How does a small protein hold a surface that is greasy in one place, charged in another, and edged by a strand whose backbone still has hydrogen bonds to offer? That is the problem posed by this site on the biopolymer transporter ExbD from a member of the Sphingomonadaceae. ExbD works with ExbB and TonB to power uptake across the bacterial outer membrane. A binder here needs nonpolar side chains for the greasy patch, polar or charged partners around it, and a strand of its own to pair with the exposed edge. Every structure and every verdict below comes from computation; nothing has been measured, so real binding remains unknown.

Target sequence: MAMSTGGGGEDAPLSDINTTPLVDVMLGGQCAVFWNQSRVRSQELLQLAVDKLKTEIDRQGGPNAAGLTLPEAHIRGDVNSPYRCIGGTIFTMQQAGFARVGFISEPAPAGG

Starting binder, 67 residues: DELEEELKRILREIRKKFDRIFSELEKNEDGKLSKPFVFTFDEKLTRKFIRVIYKILKKKKEEEEEQ

Structure prediction before any mutation:
């Protein structure tokens, strides 16, 4: 009587196909906020976020679509980002309609 | 105008919940938020907020077409 245990020799699993957030915002020094590597002011950030979210909701069939998935935003801040700047940016994204906002800390840039 | 008041009411609720939660986050020894985290807000409230925004946008479009 032999029991063979097939190897679960997983080749590399298929990678996630794009769990990229809808919006990826960066916080720089002195509370500078960057959208697509361009510095933006807070009202400009809000407008850009609203426009981006609306485009995605429309793509899914509108705010009443069955199975609507609310988009996620990520905020990348360096280790020196002030507490209030992080909070203000998160709230701006929520004010635009994002239900999930992630904060990801990154090391400060070397040249600066 | 009733839509704008509903929007403001929902925003006030969002702001209160945000302020409470964010003020309670632990800081590191330097008083900074150095750990990654995901802030998840109430999805039902957020869906309601988005629907109100869309109704406001529809109303504005109808007003522009009346010219």
């Amino acid at each position: 009587m032999a029991m063979s245990t097939g190897g679960g020799g997983e080749d590399a699993p298929l990678s996630d196909i794009n769990t990229t957030p809808l919006v990826d915002v960066m916080l720089g020094g002195q509370c500078a906020v960057f959208w697509n590597q361009s510095r933006v002011r807070s009202q400009e950030l809000l407008q850009l976020a609203v426009d981006k979210l609306k485009t995605e909701i429309d793509r899914q069939g509108g705010p009443n679509a069955a199975g609507l998935t609310l988009p996620e935003a990520h905020i990348r801040g360096d280790v020196n980002s002030p507490y209030r700047c992080i909070g203000g940016t998160i709230f701006t994204m929520q004010q635009a309609g994002f239900a999930r906002v992630g904060f990801i800390s990154e090391p400060a840039p070397a040249g600066g | 105008d009733e839509l704008e008041e509903e929007l403001k009411r929902i925003l006030r609720e969002i702001r209160k919940k945000f302020d409470r939660i964010f003020s309670e986050l632990e800081k590191n020894e330097d008083g900074k938020l150095s750990k990654p985290f995901v802030f998840t807000f109430d999805e039902k409230l957020t869906r309601k907020f988005i629907r109100v925004i869309y109704k406001i946008l529809k109303k504005k479009k109808e007003e522009e077409e009346e010219q």

The greasy patch includes the target's Ile86, Ile90, Phe91 and Phe103. Its strand edge runs through Val101 and Phe103, and charges sit nearby at Glu10, Lys54 and Asp58. The binder answers with a first helix, a loop, a short strand (residues 37 to 40) and a second helix. It serves as the reference until a mutant outperforms it.

What happens when the first helix takes Ile14→Trp, Phe18→Met and Lys27→Leu, while the second takes Arg51→Trp?

This mutant is predicted to diminish binding strongly, and the reference stands. In the reference, Phe18 packs against the target's Gly87, Ile90 and Phe91, Lys27 lies on Tyr83, and Arg51 hydrogen-bonds to Asn64; Ile14 makes only light contact. The model finds no reliable placement for the mutant, so no new contacts can be read. Losing Arg51's polar group may contribute, but the four substitutions cannot be separated.

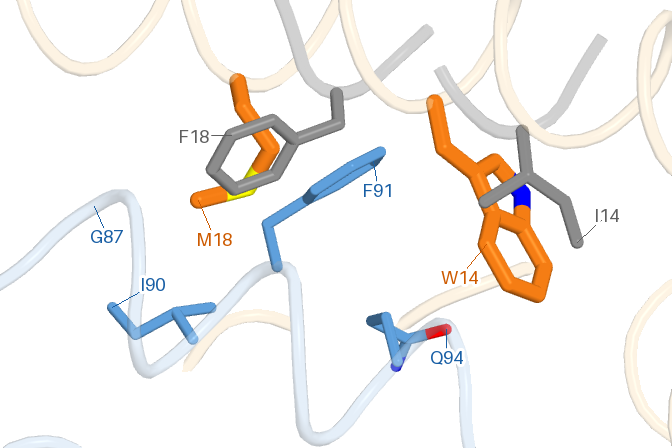
Binder substitutions Phe18→Met and Ile14→Trp near the target's Gly87, Ile90, Phe91 and Gln94, with old side chains gray, new ones orange and target residues blue. Dashes in these pictures mark polar contacts in a single prediction; the description keeps to bonds found in a majority of the models.

Can the loop accept Lys32→Phe while the strand takes Phe37→Tyr and Phe39→Leu?

Yes: the trio is predicted to be neutral, and the reference is kept. Phe32 still touches the target's Asn80 and adds Ser81. Tyr37 loses the packing of Phe37 on Ile90 and Phe103, yet the backbone pairing with Phe103 survives. Leu39 keeps both its packing on Ile90 and its pairing with Val101. The preserved strand pairing probably helps the mutant hold its own.

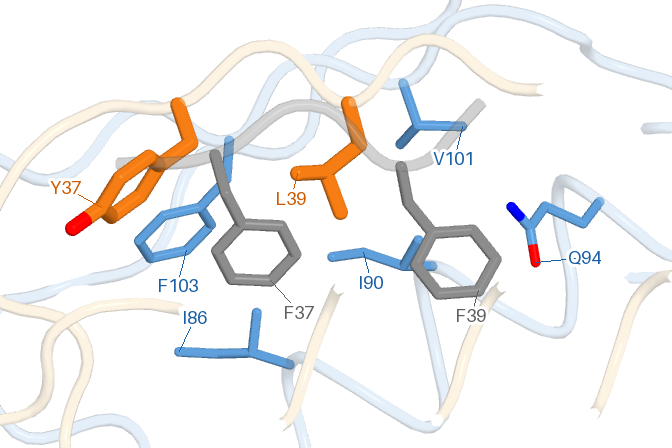
Binder substitutions Phe39→Leu and Phe37→Tyr, shown with the target's Ile86, Ile90, Gln94, Val101 and Phe103.

Does the strand also tolerate Phe37→Met and Phe39→Leu when Pro36→Arg precedes it and Arg47→Phe follows in the second helix?

This mutant underperforms in silico, and the reference remains. Its placement is too uncertain to show new contacts. What is at stake is clearer: Arg47 packs on the target's Leu70 and its side chain hydrogen-bonds to the backbone of Leu68. Phenylalanine cannot make that side-chain hydrogen bond, a plausible part of the loss, though Met37 and Arg36 are also suspects.

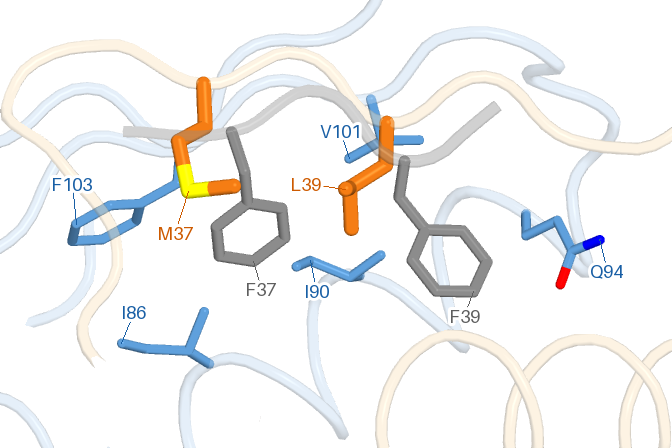
Binder substitutions Phe39→Leu and Phe37→Met, with the target's Ile86, Ile90, Gln94, Val101 and Phe103.

What if Phe22→Tyr in the first helix joins Lys32→Leu and Lys35→Phe in the loop and Tyr54→Glu in the second helix?

The combination is predicted to be strongly deleterious, so nothing is carried forward. Phe22 normally packs on the target's Tyr83, Ile86 and Gly87. Tyr54 packs around the target's Lys54, Ile57, Asp58 and Pro63, with hydrogen bonds to Asp58 and to the backbone of Lys54. The mutant's own interface is unresolved. Glu54 would bring a negative charge near the target's Asp58, so repulsion is one possible cause.

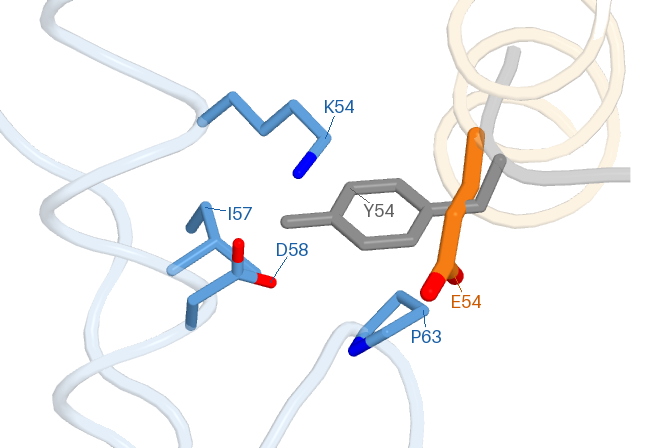
Binder substitution Tyr54→Glu, laid onto the earlier design's pose, near the target's Lys54, Ile57, Asp58 and Pro63.

How does the binder fare with Phe37→Tyr, Phe39→Gln and Phe41→Tyr along the strand and its exit, plus Thr46→Arg in the second helix?

It underperforms the reference by a wide margin in silico. Phe39 packs on the target's Ile90, Phe41 packs on and pairs with Ala99, and Thr46 touches Leu70 and Ala99; none of these contacts can be traced in the mutant. Tyr37 appeared earlier in a neutral set, so suspicion shifts to its companions. Gln39 puts a polar group against greasy Ile90, which may hurt.

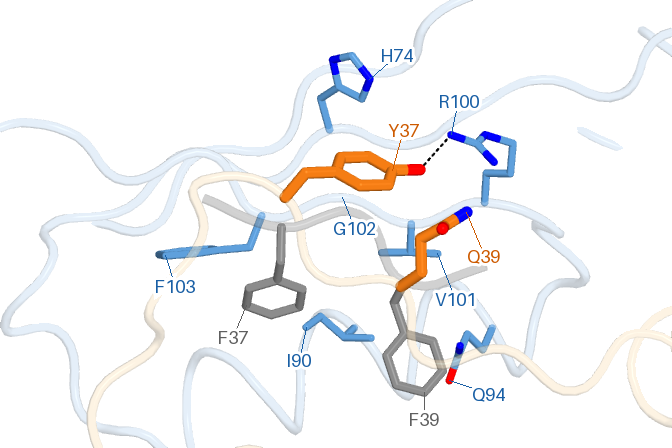
Binder substitutions Phe37→Tyr and Phe39→Gln, with the target's His74, Ile90, Gln94, Arg100, Val101, Gly102 and Phe103.

And if leucine replaces both strand aromatics, Phe37→Leu and Phe39→Leu, alongside Arg15→Glu in the first helix and Glu43→Pro in the second?

This mutant is predicted to diminish binding strongly; the reference is unchanged. Arg15 packs on the target's Phe91 and Glu43 on Leu70, while Phe37 and Phe39 share Ile90. No dependable arrangement replaces these. Leu39 was tolerated in an earlier set, but Leu37 gives up an aromatic ring beside Phe103, which may matter. Glu15 and Pro43 could be equally responsible.

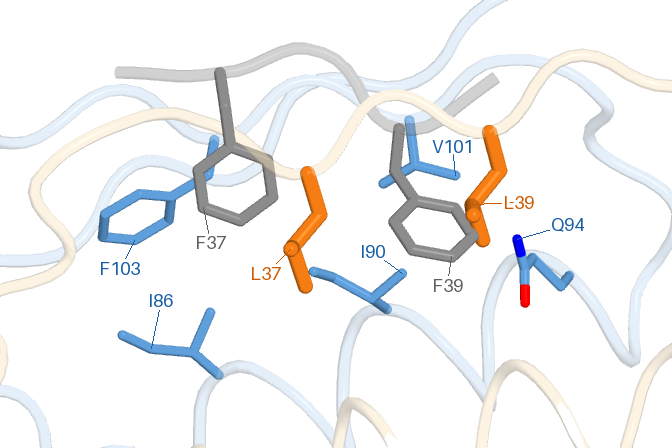
Binder substitutions Phe39→Leu and Phe37→Leu, laid onto the earlier design's pose, with the target's Ile86, Ile90, Gln94, Val101 and Phe103.

What does Leu57→Ile do by itself, late in the second helix?

It is predicted to be neutral, and the reference keeps its leucine. Both side chains pack on the target's Lys54. They are alike in size and greasiness, which likely explains the even result.

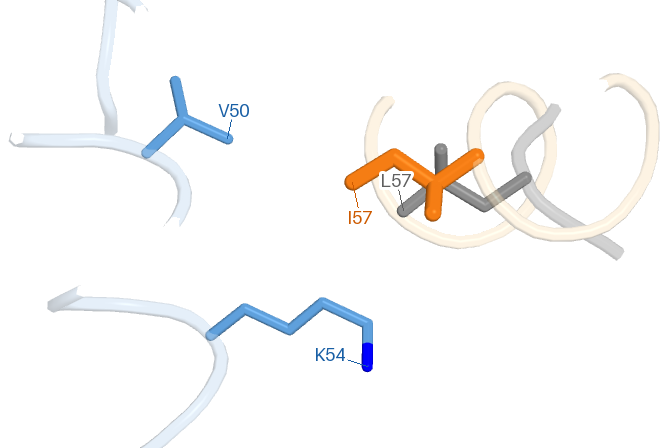
Binder substitution Leu57→Ile beside the target's Val50 and Lys54.

Would Phe22→Tyr and Phe37→Leu fare better alongside Tyr54→Asp?

No; the mutant is predicted to be strongly deleterious, and the reference stands. The model again cannot settle how the partners meet. As with Glu54 earlier, Asp54 would set a negative charge near the target's Asp58 and forfeit the tyrosine ring. That is a reasonable suspicion, but Tyr22 was present both times, so the blame stays shared.

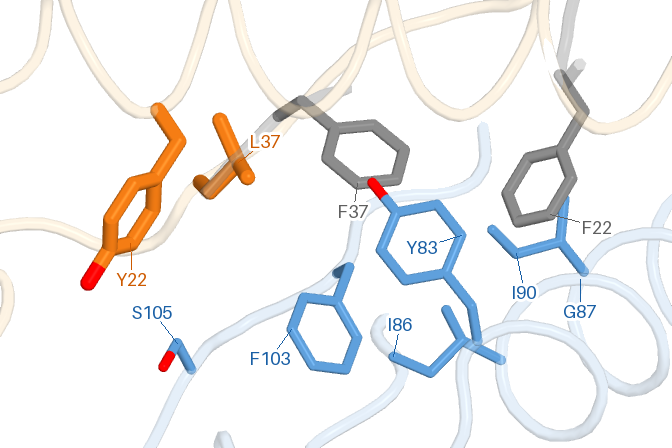
Binder substitutions Phe37→Leu and Phe22→Tyr, with the target's Tyr83, Ile86, Gly87, Ile90, Phe103 and Ser105.

What follows from Asn28→Arg in the first helix, Lys35→Arg in the loop, and Ile53→Arg and Glu66→Asn in the second helix?

This mutant is predicted to boost binding strongly, and all four substitutions enter the new reference. Ile53 had no steady target contact; Arg53 packs on the target's Val50 and its side chain hydrogen-bonds to the backbones of Gln95 and Ala96. Arg28 and Asn66 gain no steady contact, and Arg35 only grazes Ser105. Arginine's polar reach makes position 53 the likeliest contributor, though the set does not prove it.

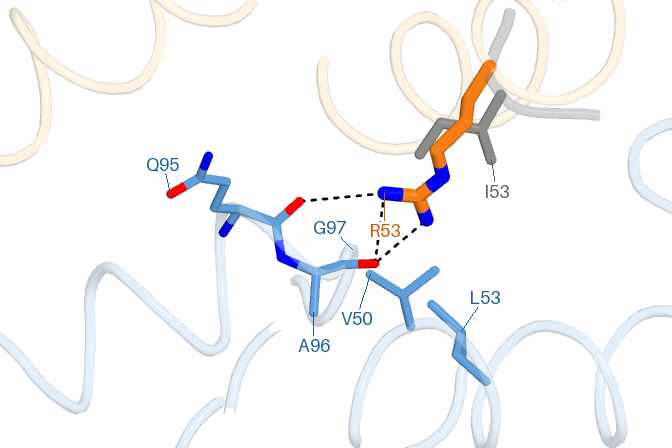
Binder substitution Ile53→Arg near the target's Val50, Leu53, Gln95, Ala96 and Gly97.

How much does the loop depend on its leucine, if Leu33→Ala is made alone?

The substitution is predicted to be neutral, so Leu33 stays. Leucine packs on the target's Tyr83, Ile86 and Phe103. Alanine, being smaller, loses Ile86 but keeps the other two, and its backbone pairs with Ser81. Gly31 also gains a backbone hydrogen bond with Tyr83. These gains may offset the lost packing.

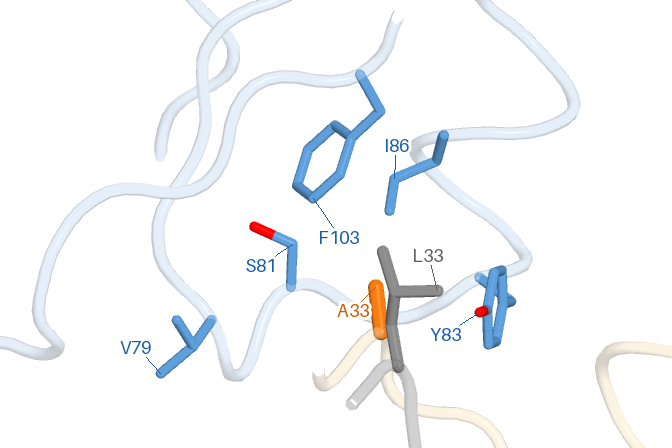
Binder substitution Leu33→Ala, with the target's Val79, Ser81, Tyr83, Ile86 and Phe103.

What if a greasy residue in the first helix becomes charged, with Ile21→Lys alone?

The mutant outperforms the reference in silico, and Lys21 is carried forward. Ile21 packs on the target's Met3; Lys21 instead packs on Glu10 and forms a salt bridge with it. Opposite charges offer a natural explanation, and here no other substitution clouds the credit.

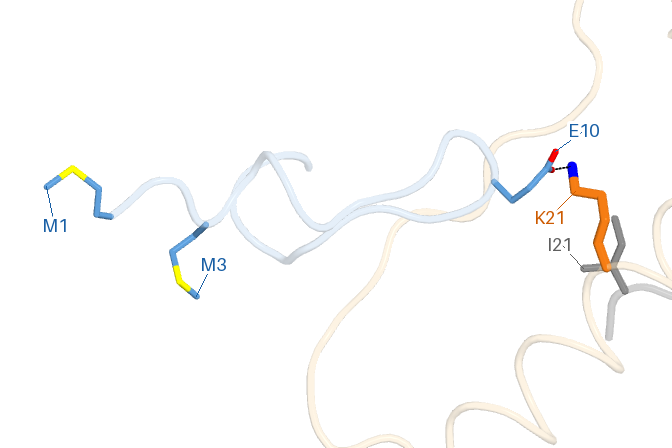
Binder substitution Ile21→Lys near the target's Met1, Met3 and Glu10.

Can the strand be rebuilt with Phe37→Pro and Phe39→Glu, while the second helix takes Arg47→Phe and Phe49→His?

It is predicted to diminish binding strongly, leaving the reference in place. The binder shifts on the target. Pro37 loses the packing on Ile90 and Phe103 and the pairing with Phe103; Glu39 loses Ile90, Gln94 and the pairing with Val101, keeping only a faint touch on Ala99. Phe47 still packs on Leu70 but drops the hydrogen bond to Leu68, and His49 makes only light contacts. Proline lacks the backbone hydrogen needed for normal strand pairing, a likely contributor among several.

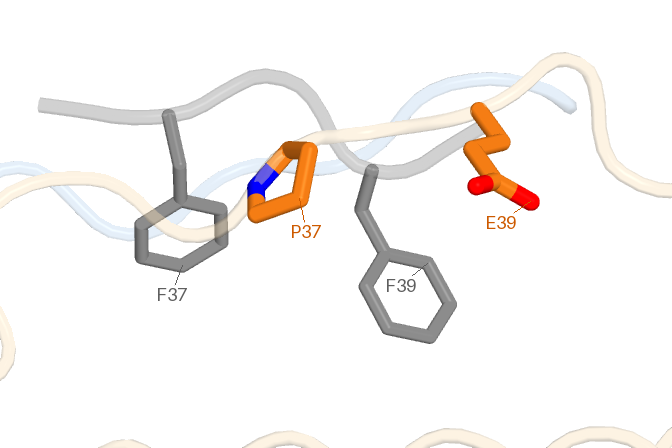
Binder substitutions Phe39→Glu and Phe37→Pro, with the old binder laid onto the new pose and no target residue close enough to be drawn.

What do Phe22→Ile and Glu29→Ser in the first helix do together with Leu57→Ile in the second?

The trio is predicted to be deleterious, and the reference is retained. Ile22 still packs on the target's Tyr83 but loses Ile86 and Gly87. Ser29 touches Tyr83 as lightly as Glu29 did, and Ile57 still packs on Lys54, as it did in the neutral single mutant. The smaller side chain at position 22 is therefore the leading suspect, not a proven cause.

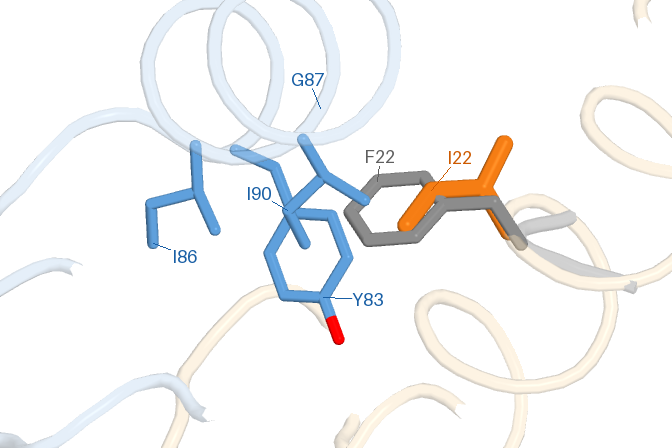
Binder substitution Phe22→Ile, with the target's Tyr83, Ile86, Gly87 and Ile90.

Suppose the first helix takes Ile14→Tyr and Phe22→Asn, and the strand takes Phe39→Val. What then?

This mutant underperforms strongly in silico, and none of it is kept. Tyr14 gains packing on the target's Gln94. Asn22 hydrogen-bonds to Tyr83 but abandons Ile86 and Gly87, while Val39 keeps its pairing with Val101 yet loses Ile90 and Gln94. The lost nonpolar packing probably outweighs the gains, although its division between positions 22 and 39 is unknown.

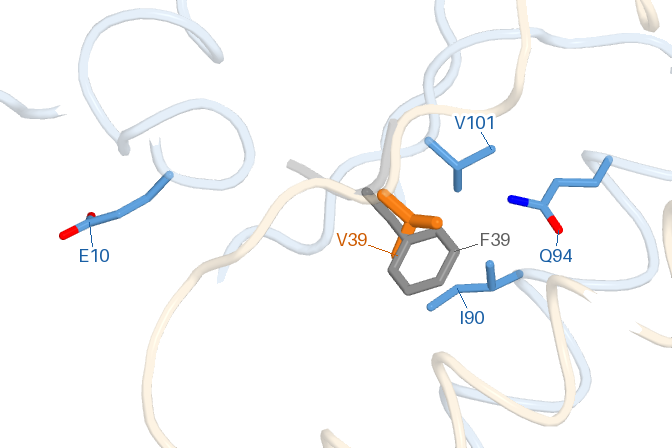
Binder substitution Phe39→Val, with the target's Glu10, Ile90, Gln94 and Val101.

How does the reference respond to Glu29→Asn in the first helix, Phe39→Leu in the strand and Leu57→Glu in the second helix?

The mutant is predicted to be beneficial, and all three substitutions join the reference. Asn29 hydrogen-bonds to the target's Tyr83, which Glu29 barely reached. Leu39 retains Ile90 and the pairing with Val101. Glu57 still packs on Lys54 and now forms a salt bridge with it. That pairing of opposite charges is an attractive explanation, but the three arrive together and share the credit.

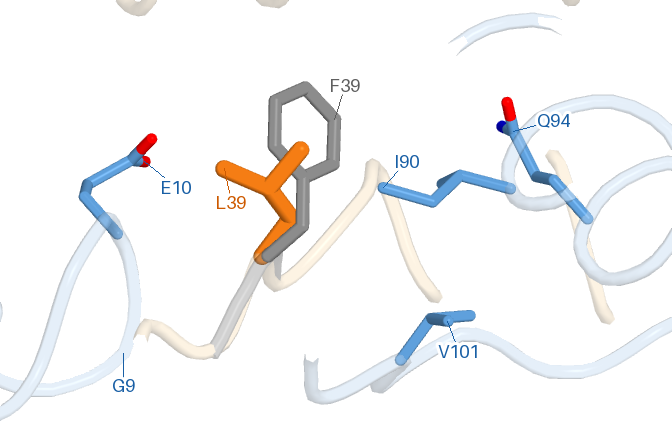
Binder substitution Phe39→Leu, with the target's Gly9, Glu10, Ile90, Gln94 and Val101.

Is the small threonine in the second helix dispensable, if Thr46→Gly is made alone?

It is not, by this prediction: the substitution is strongly deleterious, and Thr46 remains. Threonine packs on the target's Gly97 and Ala99, whereas glycine has no side chain to do so. That may contribute, but two modest contacts do not fully explain so large a drop, and the mutant's placement is unresolved.

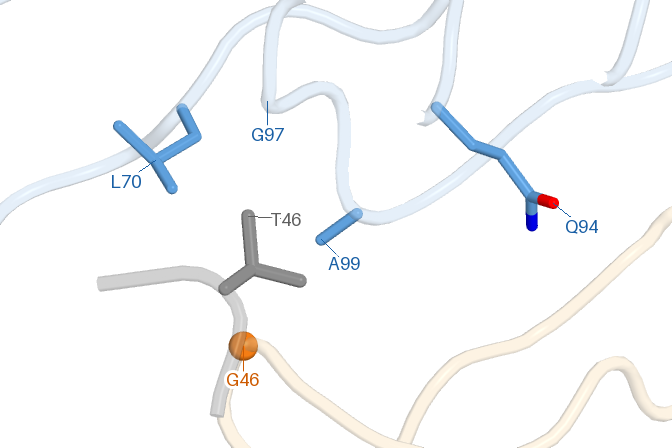
Binder substitution Thr46→Gly near the target's Leu70, Gln94, Gly97 and Ala99.

The best design overall is therefore the mutant with Asn29, Leu39 and Glu57, built on the earlier gains of Lys21, Arg28, Arg35, Arg53 and Asn66. It is predicted to bind far better than the starting design.

Best binder: DELEEELKRILREIRKKFDRKFSELEKRNDGKLSRPFVLTFDEKLTRKFIRVRYKIEKKKKEEEENQ

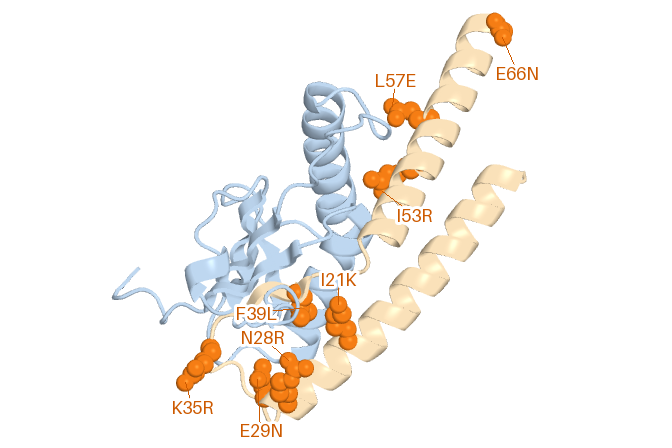
The whole final complex, with the target pale blue, the binder pale orange, and side chains that differ from the start shown as orange spheres.

What, then, does this target want from a binder? The predictions favor a greasy core, with Phe18 and Phe22 on the first helix facing the target's Ile86, Gly87 and Ile90. Tyrosine, isoleucine and asparagine at position 22 all appear only in losing sets, so keeping phenylalanine is prudent though not proven necessary. On the strand, backbone pairing with Val101 and Phe103 deserves protection. Position 39 can accept leucine; glutamine, glutamate and valine occur in losing mutants. Position 37 looks safest as phenylalanine, with tyrosine's record mixed and proline a poor bet.

Around that core, the predictions favor matched charge and polarity: Lys21 for Glu10, with the clearest support, then Glu57 for Lys54 and Arg53 for the backbones of Gln95 and Ala96. Tyr54 and Arg47 hold polar contacts worth keeping, and acids at position 54 are best avoided near Asp58. Thr46 should stay, since glycine alone is predicted to be costly, while positions 33 and 57 show more tolerance. Where substitutions came together, these remain leads to be tested singly.